# Designing a minibinder against a YdhG-like protein

A tyrosine on a loop, near two arginines from the end of the chain, is the landmark of this site on a YdhG-like domain-containing protein from Terriglobia. The starting binder has 63 residues, and its second helix, the following loop and its third helix make most of the contacts.

Target: MAAPVPPPNPEHLKFLAVYGPEITDLALAVRRLVMEEARGAVELIYDAYSAVASGYSFTGRPSDACIHIAVYAKWVNLGFTHGADLPDPQGILQGTGRQVRHIRIASVDDLKRPFVRKFVKAAVARAIRSDKPAAPASVVRAIYARRRRPL

Starting binder: MTDEELEELLKNDRFVSAAVVAGLDFDEVPEDFTPEEMEDGIEELKEYLEEMVKEYEAEKAAQ

This is the structural model for those sequences.
Amino acid sequence: MAAPVPPPNPEHLKFLAVYGPEITDLALAVRRLVMEEARGAVELIYDAYSAVASGYSFTGRPSDACIHIAVYAKWVNLGFTHGADLPDPQGILQGTGRQVRHIRIASVDDLKRPFVRKFVKAAVARAIRSDKPAAPASVVRAIYARRRRPL
Amino acid sequence: MTDEELEELLKNDRFVSAAVVAGLDFDEVPEDFTPEEMEDGIEELKEYLEEMVKEYEAEKAAQ
Repeated sequence: MAAPVPPPNPEHLKFLAVYGPEITDLALAVRRLVMEEARGAVELIYDAYSAVASGYSFTGRPSDACIHIAVYAKWVNLGFTHGADLPDPQGILQGTGRQVRHIRIASVDDLKRPFVRKFVKAAVARAIRSDKPAAPASVVRAIYARRRRPL
Repeated sequence: MTDEELEELLKNDRFVSAAVVAGLDFDEVPEDFTPEEMEDGIEELKEYLEEMVKEYEAEKAAQ
């Protein structure tokens, strides 16, 4: 039996609660999928202006994160910080920038599509590592005074 | 930081990565964000990246 995914940081749950139970549960399902594949990553949590966000970094630096999650009022973005480098022959990944790609997850059905875990695996396989691995952790990096959230 | 300084930092993949992890991915901002809300988000991005630059410079100085 594989080791269980670490439980969410209690502050992370507090930040997510404003989105209501359906979006909170969806965000946690996306988190579970990511952490199942990214064993040993540091989870960096942000209560940011536009979203509750998290990043997954094997070094603990936000600049080294391979994957991020951004929670909005009606969907969750599963992001790949170097998504332009991932194999994507069918053109599934969204984004027009030089480097970042994402998948919009609006329901559990979206999350169940097999390509989602395949992209997560590919991002983890390419992730920046260091000789001195960071201890796994789930830490709040920033909380901002102005936050746009659902009513 | 100025808008010009921000644009220059975002040419560096390290700072783009740090920004999107913090929920500052302007490619996927919800369609109902107003110009004022976008401006507030940009100010948050500037403040955050100022801290990331300090962290990067401190790391280099420690080598």

Every structure here, and every gain or loss, is computed rather than measured. Each mutant is built from the running best and compared with it. Mutations are always in the binder.

## Mutant 1

V16L, S17I, E28M and E59R together are predicted to diminish binding. The binder's Ile17 and Met28 add packing but give up side-chain hydrogen bonds to the target's Gln99 and His102, while Leu16 loses its packing on Gln99. Arg59 replaces a salt bridge to the target's Arg61 with a like charge, a plausible penalty.

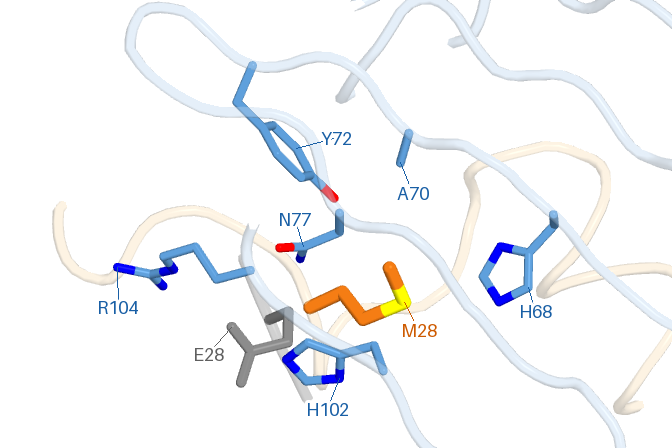
E28M near the target's His68, Asn77 and His102, with the old side chain gray, the new one orange and target residues blue. Each close-up shows one of several predicted models, with close polar atoms joined by dashes; the text goes by what most predictions agree on, which may be fewer bonds.

## Mutant 2

N12Q with E37K is predicted to be very harmful. No reliable pose emerges, so the new contacts are unknown. The binder's loop residue Asn12 only grazed the target, but Glu37, on helix 3, packed on the target's Tyr49 and paired with Arg148, which would probably repel a lysine.

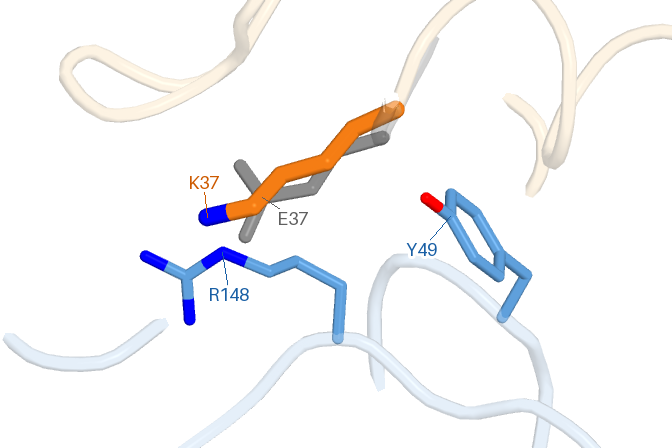
E37K beside the target's Tyr49 and Arg148.

## Mutant 3

The combination of L10F, V21G and E43K is predicted to be harmful. The binder's Phe10 keeps its backbone hydrogen bond to the target's Arg98, and position 43 had little contact to lose. V21G is the likeliest cause, removing a helix 2 side chain that packed on the target's Tyr46, Gly55 and Pro62.

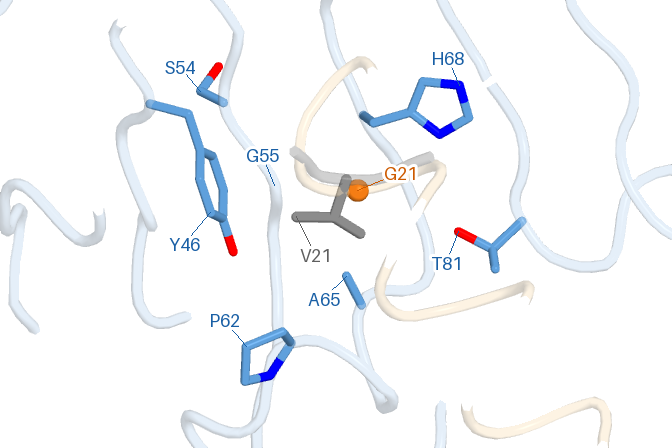
V21G facing the target's Tyr46, Gly55 and Pro62.

## Mutant 4

E44Q, Y48F and M52F, all on helix 3, are predicted to boost binding. The binder's Gln44 hydrogen-bonds to the backbone of the target's Tyr49 and Arg146; unlike glutamate, its amide can donate as well as accept. Phe52 packs on the target's Pro62 and Ser63, where methionine made little contact. Phe48 gives up a hydrogen bond to the target's Tyr46. The credit cannot be divided, and all three enter the running best.

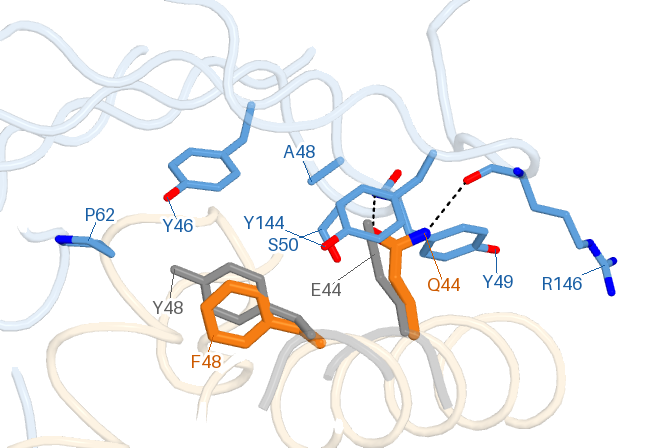
E44Q and Y48F near the target's Tyr46, Tyr49, Tyr144 and Arg146.

## Mutant 5

R14E, D25R and G41F are predicted to diminish binding sharply. The binder's Glu14 still packs on the target's Ser63, and Phe41 gains packing on Tyr49. In the binder's loop, Arg25 hydrogen-bonds to the target's His68, while Glu28 loses its bonds to His68 and Asn77. Competition for that spot may be the problem.

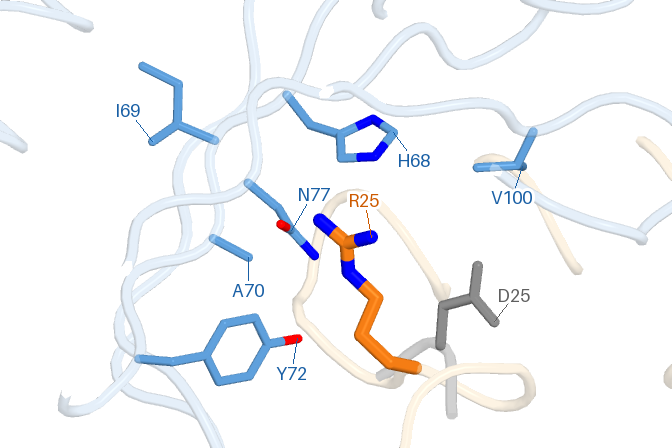
D25R near the target's His68, Asn77 and Val100.

## Mutant 6

A large drop in binding is predicted for L10S, A18F, V21L and P30W, and the binder cannot be placed with confidence. Its Ala18 and Val21 lay against the target's Pro62, and its Pro30 against Tyr72 and Trp75. Larger side chains may not fit these close contacts.

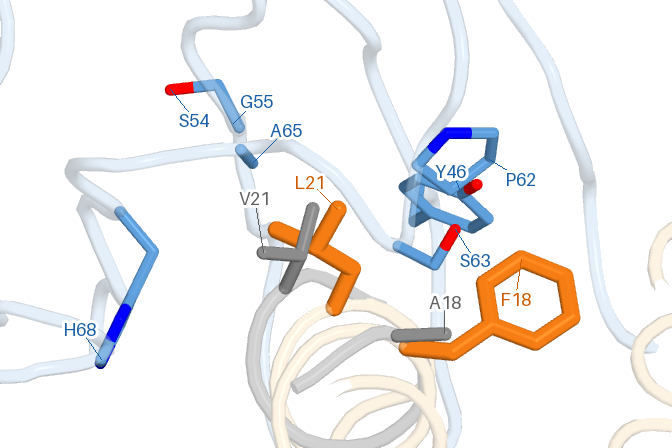
V21L and A18F beside the target's Pro62, Ser63 and Ala65.

## Mutant 7

L10H, D13N and F26N are predicted to be very harmful, leaving the pose uncertain. Neutralizing the binder's Asp13 removes the charge that paired with the target's Arg98. Leu10 bonded only through its backbone and Phe26 hardly reached the target, so those hydrophobic side chains may matter more to the binder's own fold.

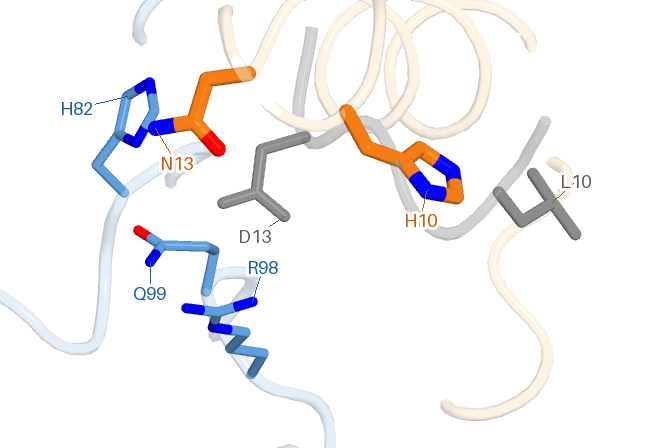
D13N and L10H near the target's Arg98 and Gln99.

## Mutant 8

Binding is predicted to diminish greatly with K11F, E31M and F52R. The binder's Phe11 retains the backbone bond to the target's Arg98, but Met31 loses the salt bridge to Arg104. Arg52 trades packing on the target's Pro62 and Ser63 for a probably repulsive position near Arg141.

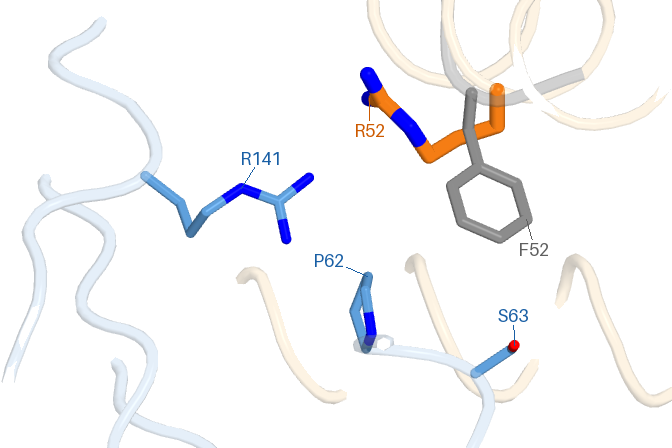
F52R near the target's Pro62, Ser63 and Arg141.

## Mutant 9

R14E with V20A, both on helix 2, is predicted to be helpful. The binder's Glu14 now only skims the target's Ser63, and Ala20 stays on Val100 but leaves His68. In the binder's loop, Asp27 gains a hydrogen bond to the backbone of the target's Thr96. The smaller side chain may let the loop settle, and the charge reversal may suit this arginine-rich site. Both mutations join the running best.

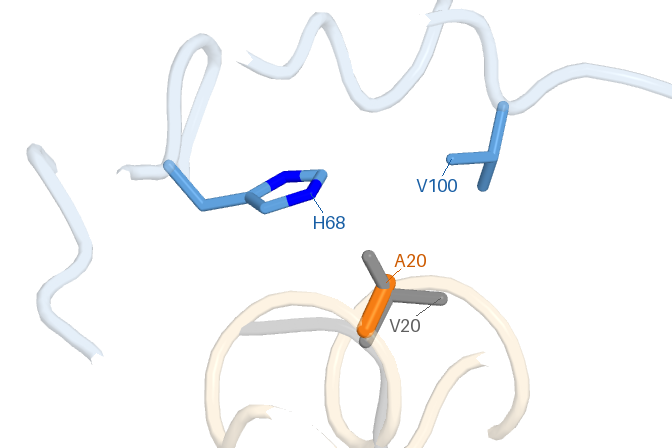
V20A beside the target's His68 and Val100.

## Mutant 10

A20L, V21T, E31D and F48L are predicted to diminish binding substantially. The binder's Thr21 gains a hydrogen bond to the backbone of the target's Pro62, and Leu48 shifts from the target's Tyr46 to Tyr144. The shorter Asp31 no longer reaches the target's Arg104. Leu20 still packs on the target's Val100, but its bulk may displace the binder's loop, which loses contacts with His68 and Tyr72.

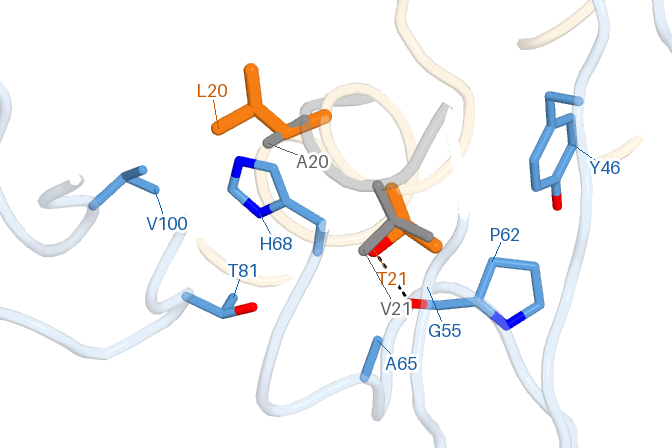
V21T and A20L near the target's Pro62, Ala65 and Val100.

## Mutant 11

The set A22W, E31W and Q44V is predicted to be very harmful, and yields no trustworthy complex. Tryptophan may be too large where the binder's Ala22 met the target's Tyr46. Trp31 cannot form the salt bridge to the target's Arg104, nor can Val44 replace the glutamine's side-chain hydrogen bonds.

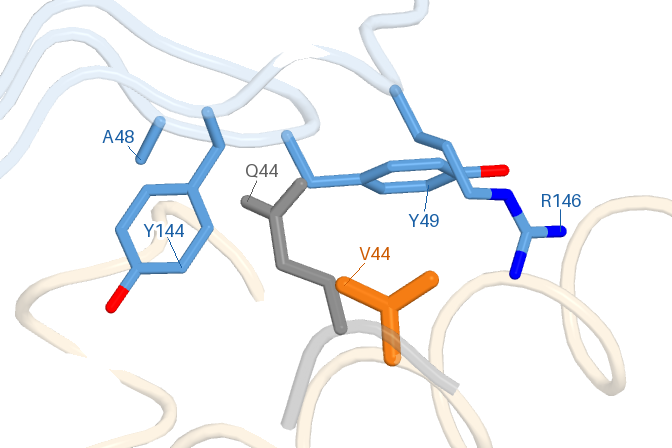
Q44V beside the target's Tyr49, Tyr144 and Arg146.

## Mutant 12

F33R, Q44P and E59K are predicted to diminish binding severely. The binder's Arg33 hydrogen-bonds to the target's Ser50 but loses the aromatic packing on Tyr49 and Arg148. Pro44 forfeits the bonds to the target's backbone and may kink helix 3. Lys59 puts a positive charge beside the target's Arg61.

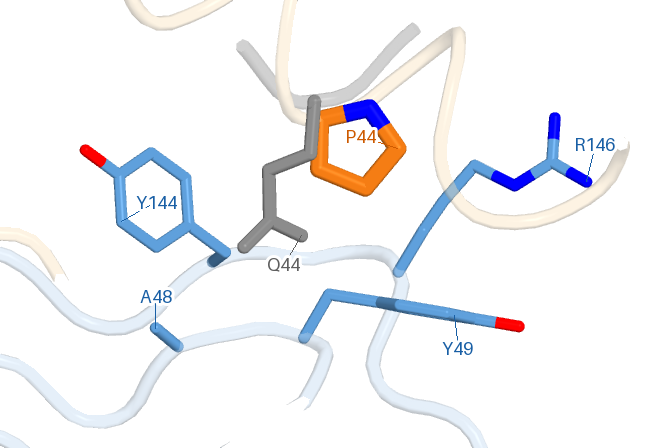
Q44P near the target's Tyr49 and Arg146.

## Mutant 13

Together, E14Q, D32E and E47I are predicted to be harmful. The binder's Gln14 packs on the target's Ser63, but Glu32 loses the salt bridge to Arg148 and Ile47 leaves Tyr144. The binder's Phe33 and Glu37 also come off the target's Tyr49, so this end of the interface appears to loosen.

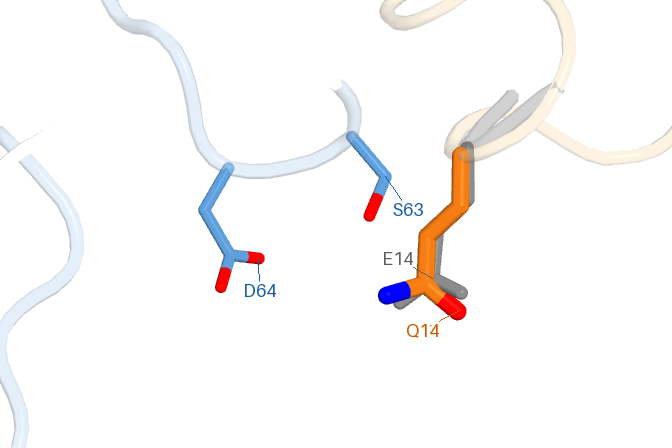
E14Q beside the target's Ser63 and Asp64.

## Mutant 14

N12D, D32E and E59Y are predicted to be strongly harmful. The binder's Asp12 remains marginal, and Glu32 again misses the target's Arg148, suggesting that length matters as well as charge. Tyr59 packs on and hydrogen-bonds to the target's Arg61, whose salt bridge passes to the binder's Glu14. These changes do not readily explain so large a drop.

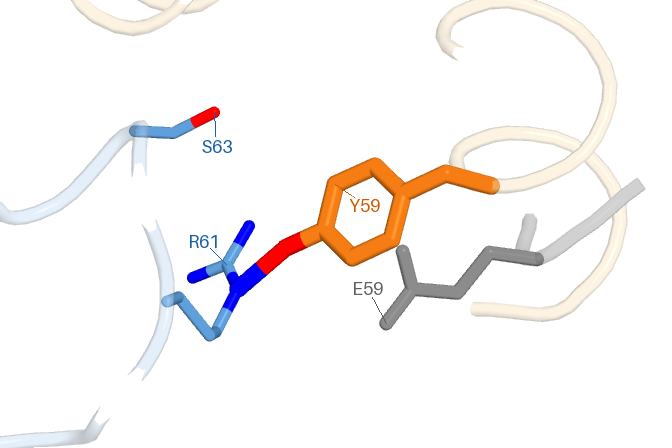
E59Y near the target's Arg61 and Ser63, with the old binder laid onto the new pose.

## Mutant 15

V16A, D25R, G41F and K54A are predicted to boost binding. The binder's Arg25 packs on the target's Val100 and hydrogen-bonds to its backbone and to His102. Phe41 lies against the target's Tyr49 and Ser50, which glycine could not do. Ala16 and Ala54 make little or no contact. All four are carried into the running best.

D25R and G41F also appear in mutant 5, and this sequence differs from that one only by V16A, V20A and K54A. The smaller helix 2 side chains may give the binder's Arg25 room to reach Val100, leaving the target's His68 to Glu28.

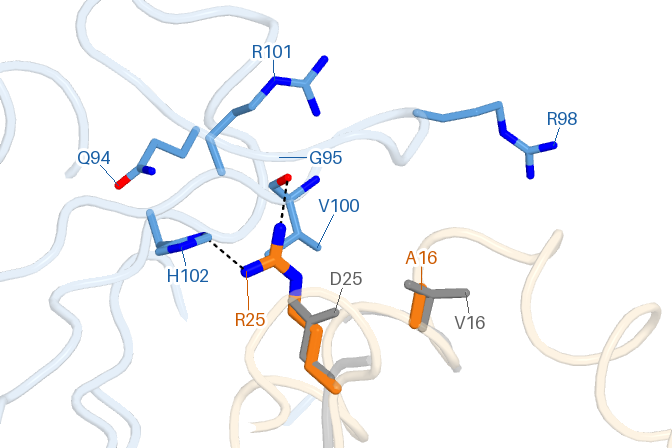
D25R and V16A near the target's Arg98, Val100 and His102.

## Mutant 16

A loss of binding is predicted for E28D, E37Q, F52M and E55R. The binder's shorter Asp28 keeps a hydrogen bond to the target's Asn77 but no longer reaches His68 or His102. Gln37 and Arg55 lose salt bridges to the target's Arg148 and Arg141, and Met52 drops the packing on Pro62 and Ser63. Any of these could contribute.

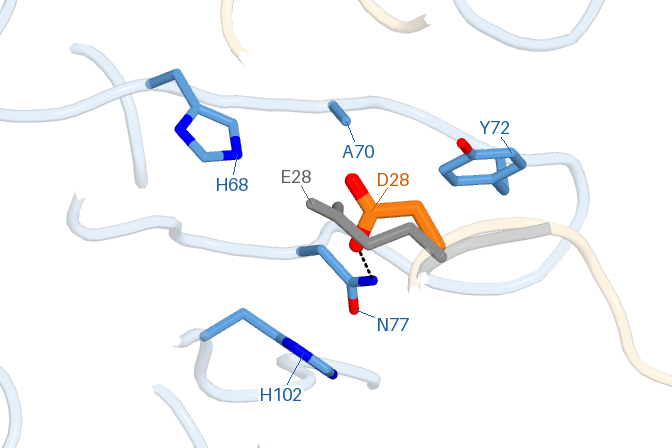
E28D among the target's His68, Tyr72, Asn77 and His102.

## Mutant 17

G23L with E59A is predicted to diminish binding greatly, with no dependable pose. The binder's Gly23 starts the loop close to the target's Ala51 and Ala53, where leucine may clash or strain the turn. Ala59 cannot pair with the target's Arg61.

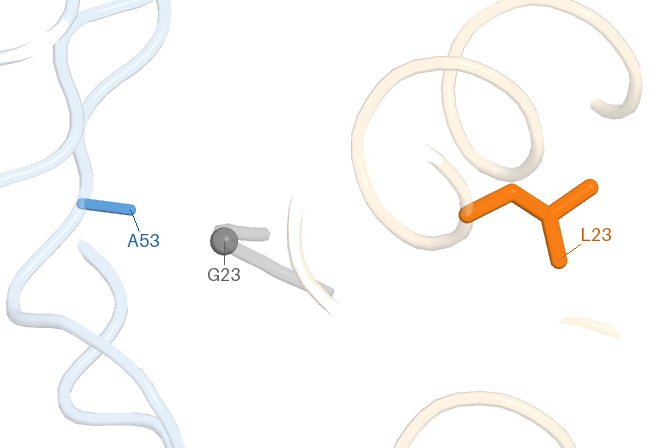
G23L beside the target's Ala53, with the mutant laid onto the earlier design's pose.

## Mutant 18

A16Y, A20N, G23S and D40M are predicted to be very harmful. The binder's Tyr16 gains packing on the target's Arg98 and Gln99, and Asn20 stays on Val100. Met40 touches the target's Arg146 but loses the salt bridge. Ser23 adds no firm contact, and the neighboring Leu24 leaves the target's Ala48, which may reflect crowding around helix 2.

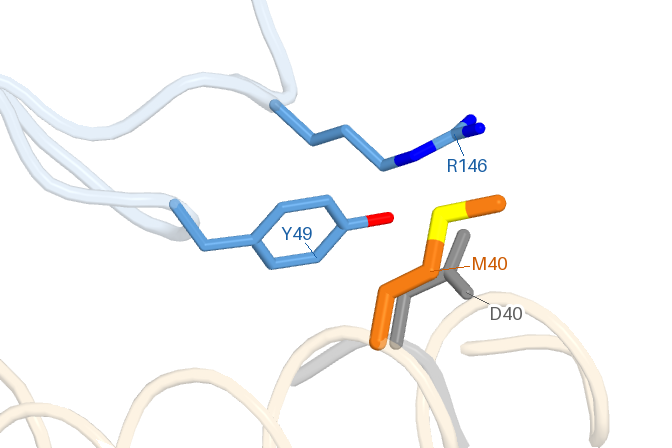
D40M beside the target's Tyr49 and Arg146.

## Mutant 19

With S17D and A18Q, binding is predicted to diminish sharply. The binder's Asp17 still packs on the target's Thr81, possibly burying an unpaired charge. Gln18 adds hydrogen bonds to the target's Tyr46 and the Ser63 backbone, but the binder's Val21 leaves Gly55 and its Phe52 leaves Pro62. The new bonds seem not to repay the disturbed packing.

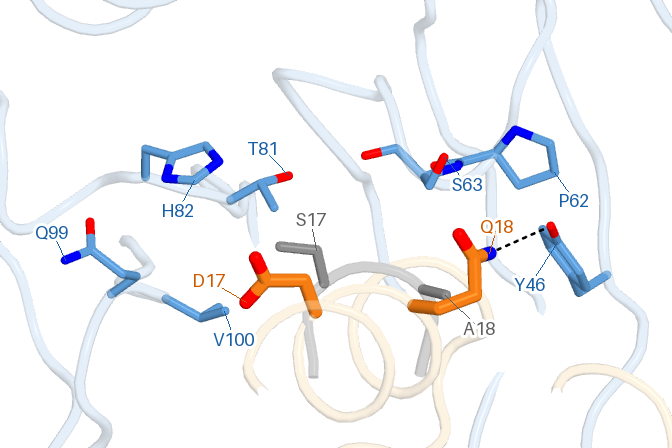
S17D and A18Q near the target's Tyr46, Pro62, Ser63 and Thr81.

## The best design and what the target favors

Mutant 15 is the best overall, with a confidently modelled interface and much better predicted binding than the start. It carries R14E, V16A, V20A, D25R, G41F, E44Q, Y48F, M52F and K54A.

Final binder: MTDEELEELLKNDEFASAAAVAGLRFDEVPEDFTPEEMEDFIEQLKEFLEEFVAEYEAEKAAQ

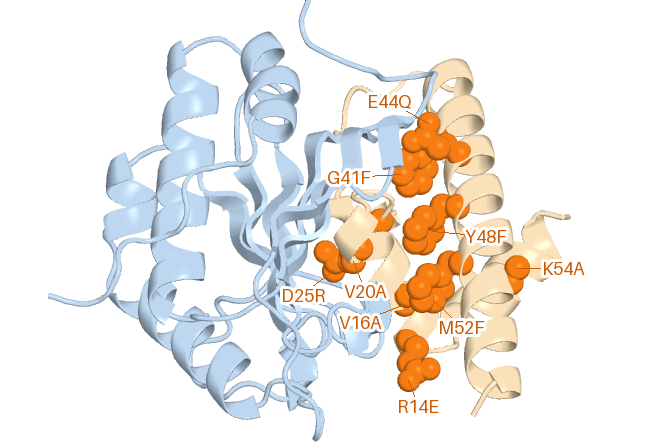
The final complex, with the target pale blue, the binder pale orange and side chains that differ from the start as orange spheres.

No mutation is tested alone, so preferences at single positions are inferences. The predictions favor acidic binder residues facing the target's arginines: Asp13 at Arg98, Glu31 at Arg104, Asp32 and Glu37 at Arg148, Asp40 at Arg146, Glu55 at Arg141 and Glu59 at Arg61.

They also favor a compact face on binder helix 2, with alanines at 16, 18, 20 and 22, Ser17 and Val21, followed by Gly23. In the loop, long polar side chains fit: Glu28 reaches the target's His68 and Asn77, and Arg25, in this trimmed setting, reaches Val100 and His102. The binder's Phe33 and Phe41 pack on the target's Tyr49, Gln44 bonds to the backbone there, and Phe52 covers Pro62.

The changes to avoid, by these predictions, are positive charges facing the target's arginines, altered lengths of the acids at binder positions 28, 31 and 32, and added bulk on the contact face of helix 2, even when it brings new hydrogen bonds.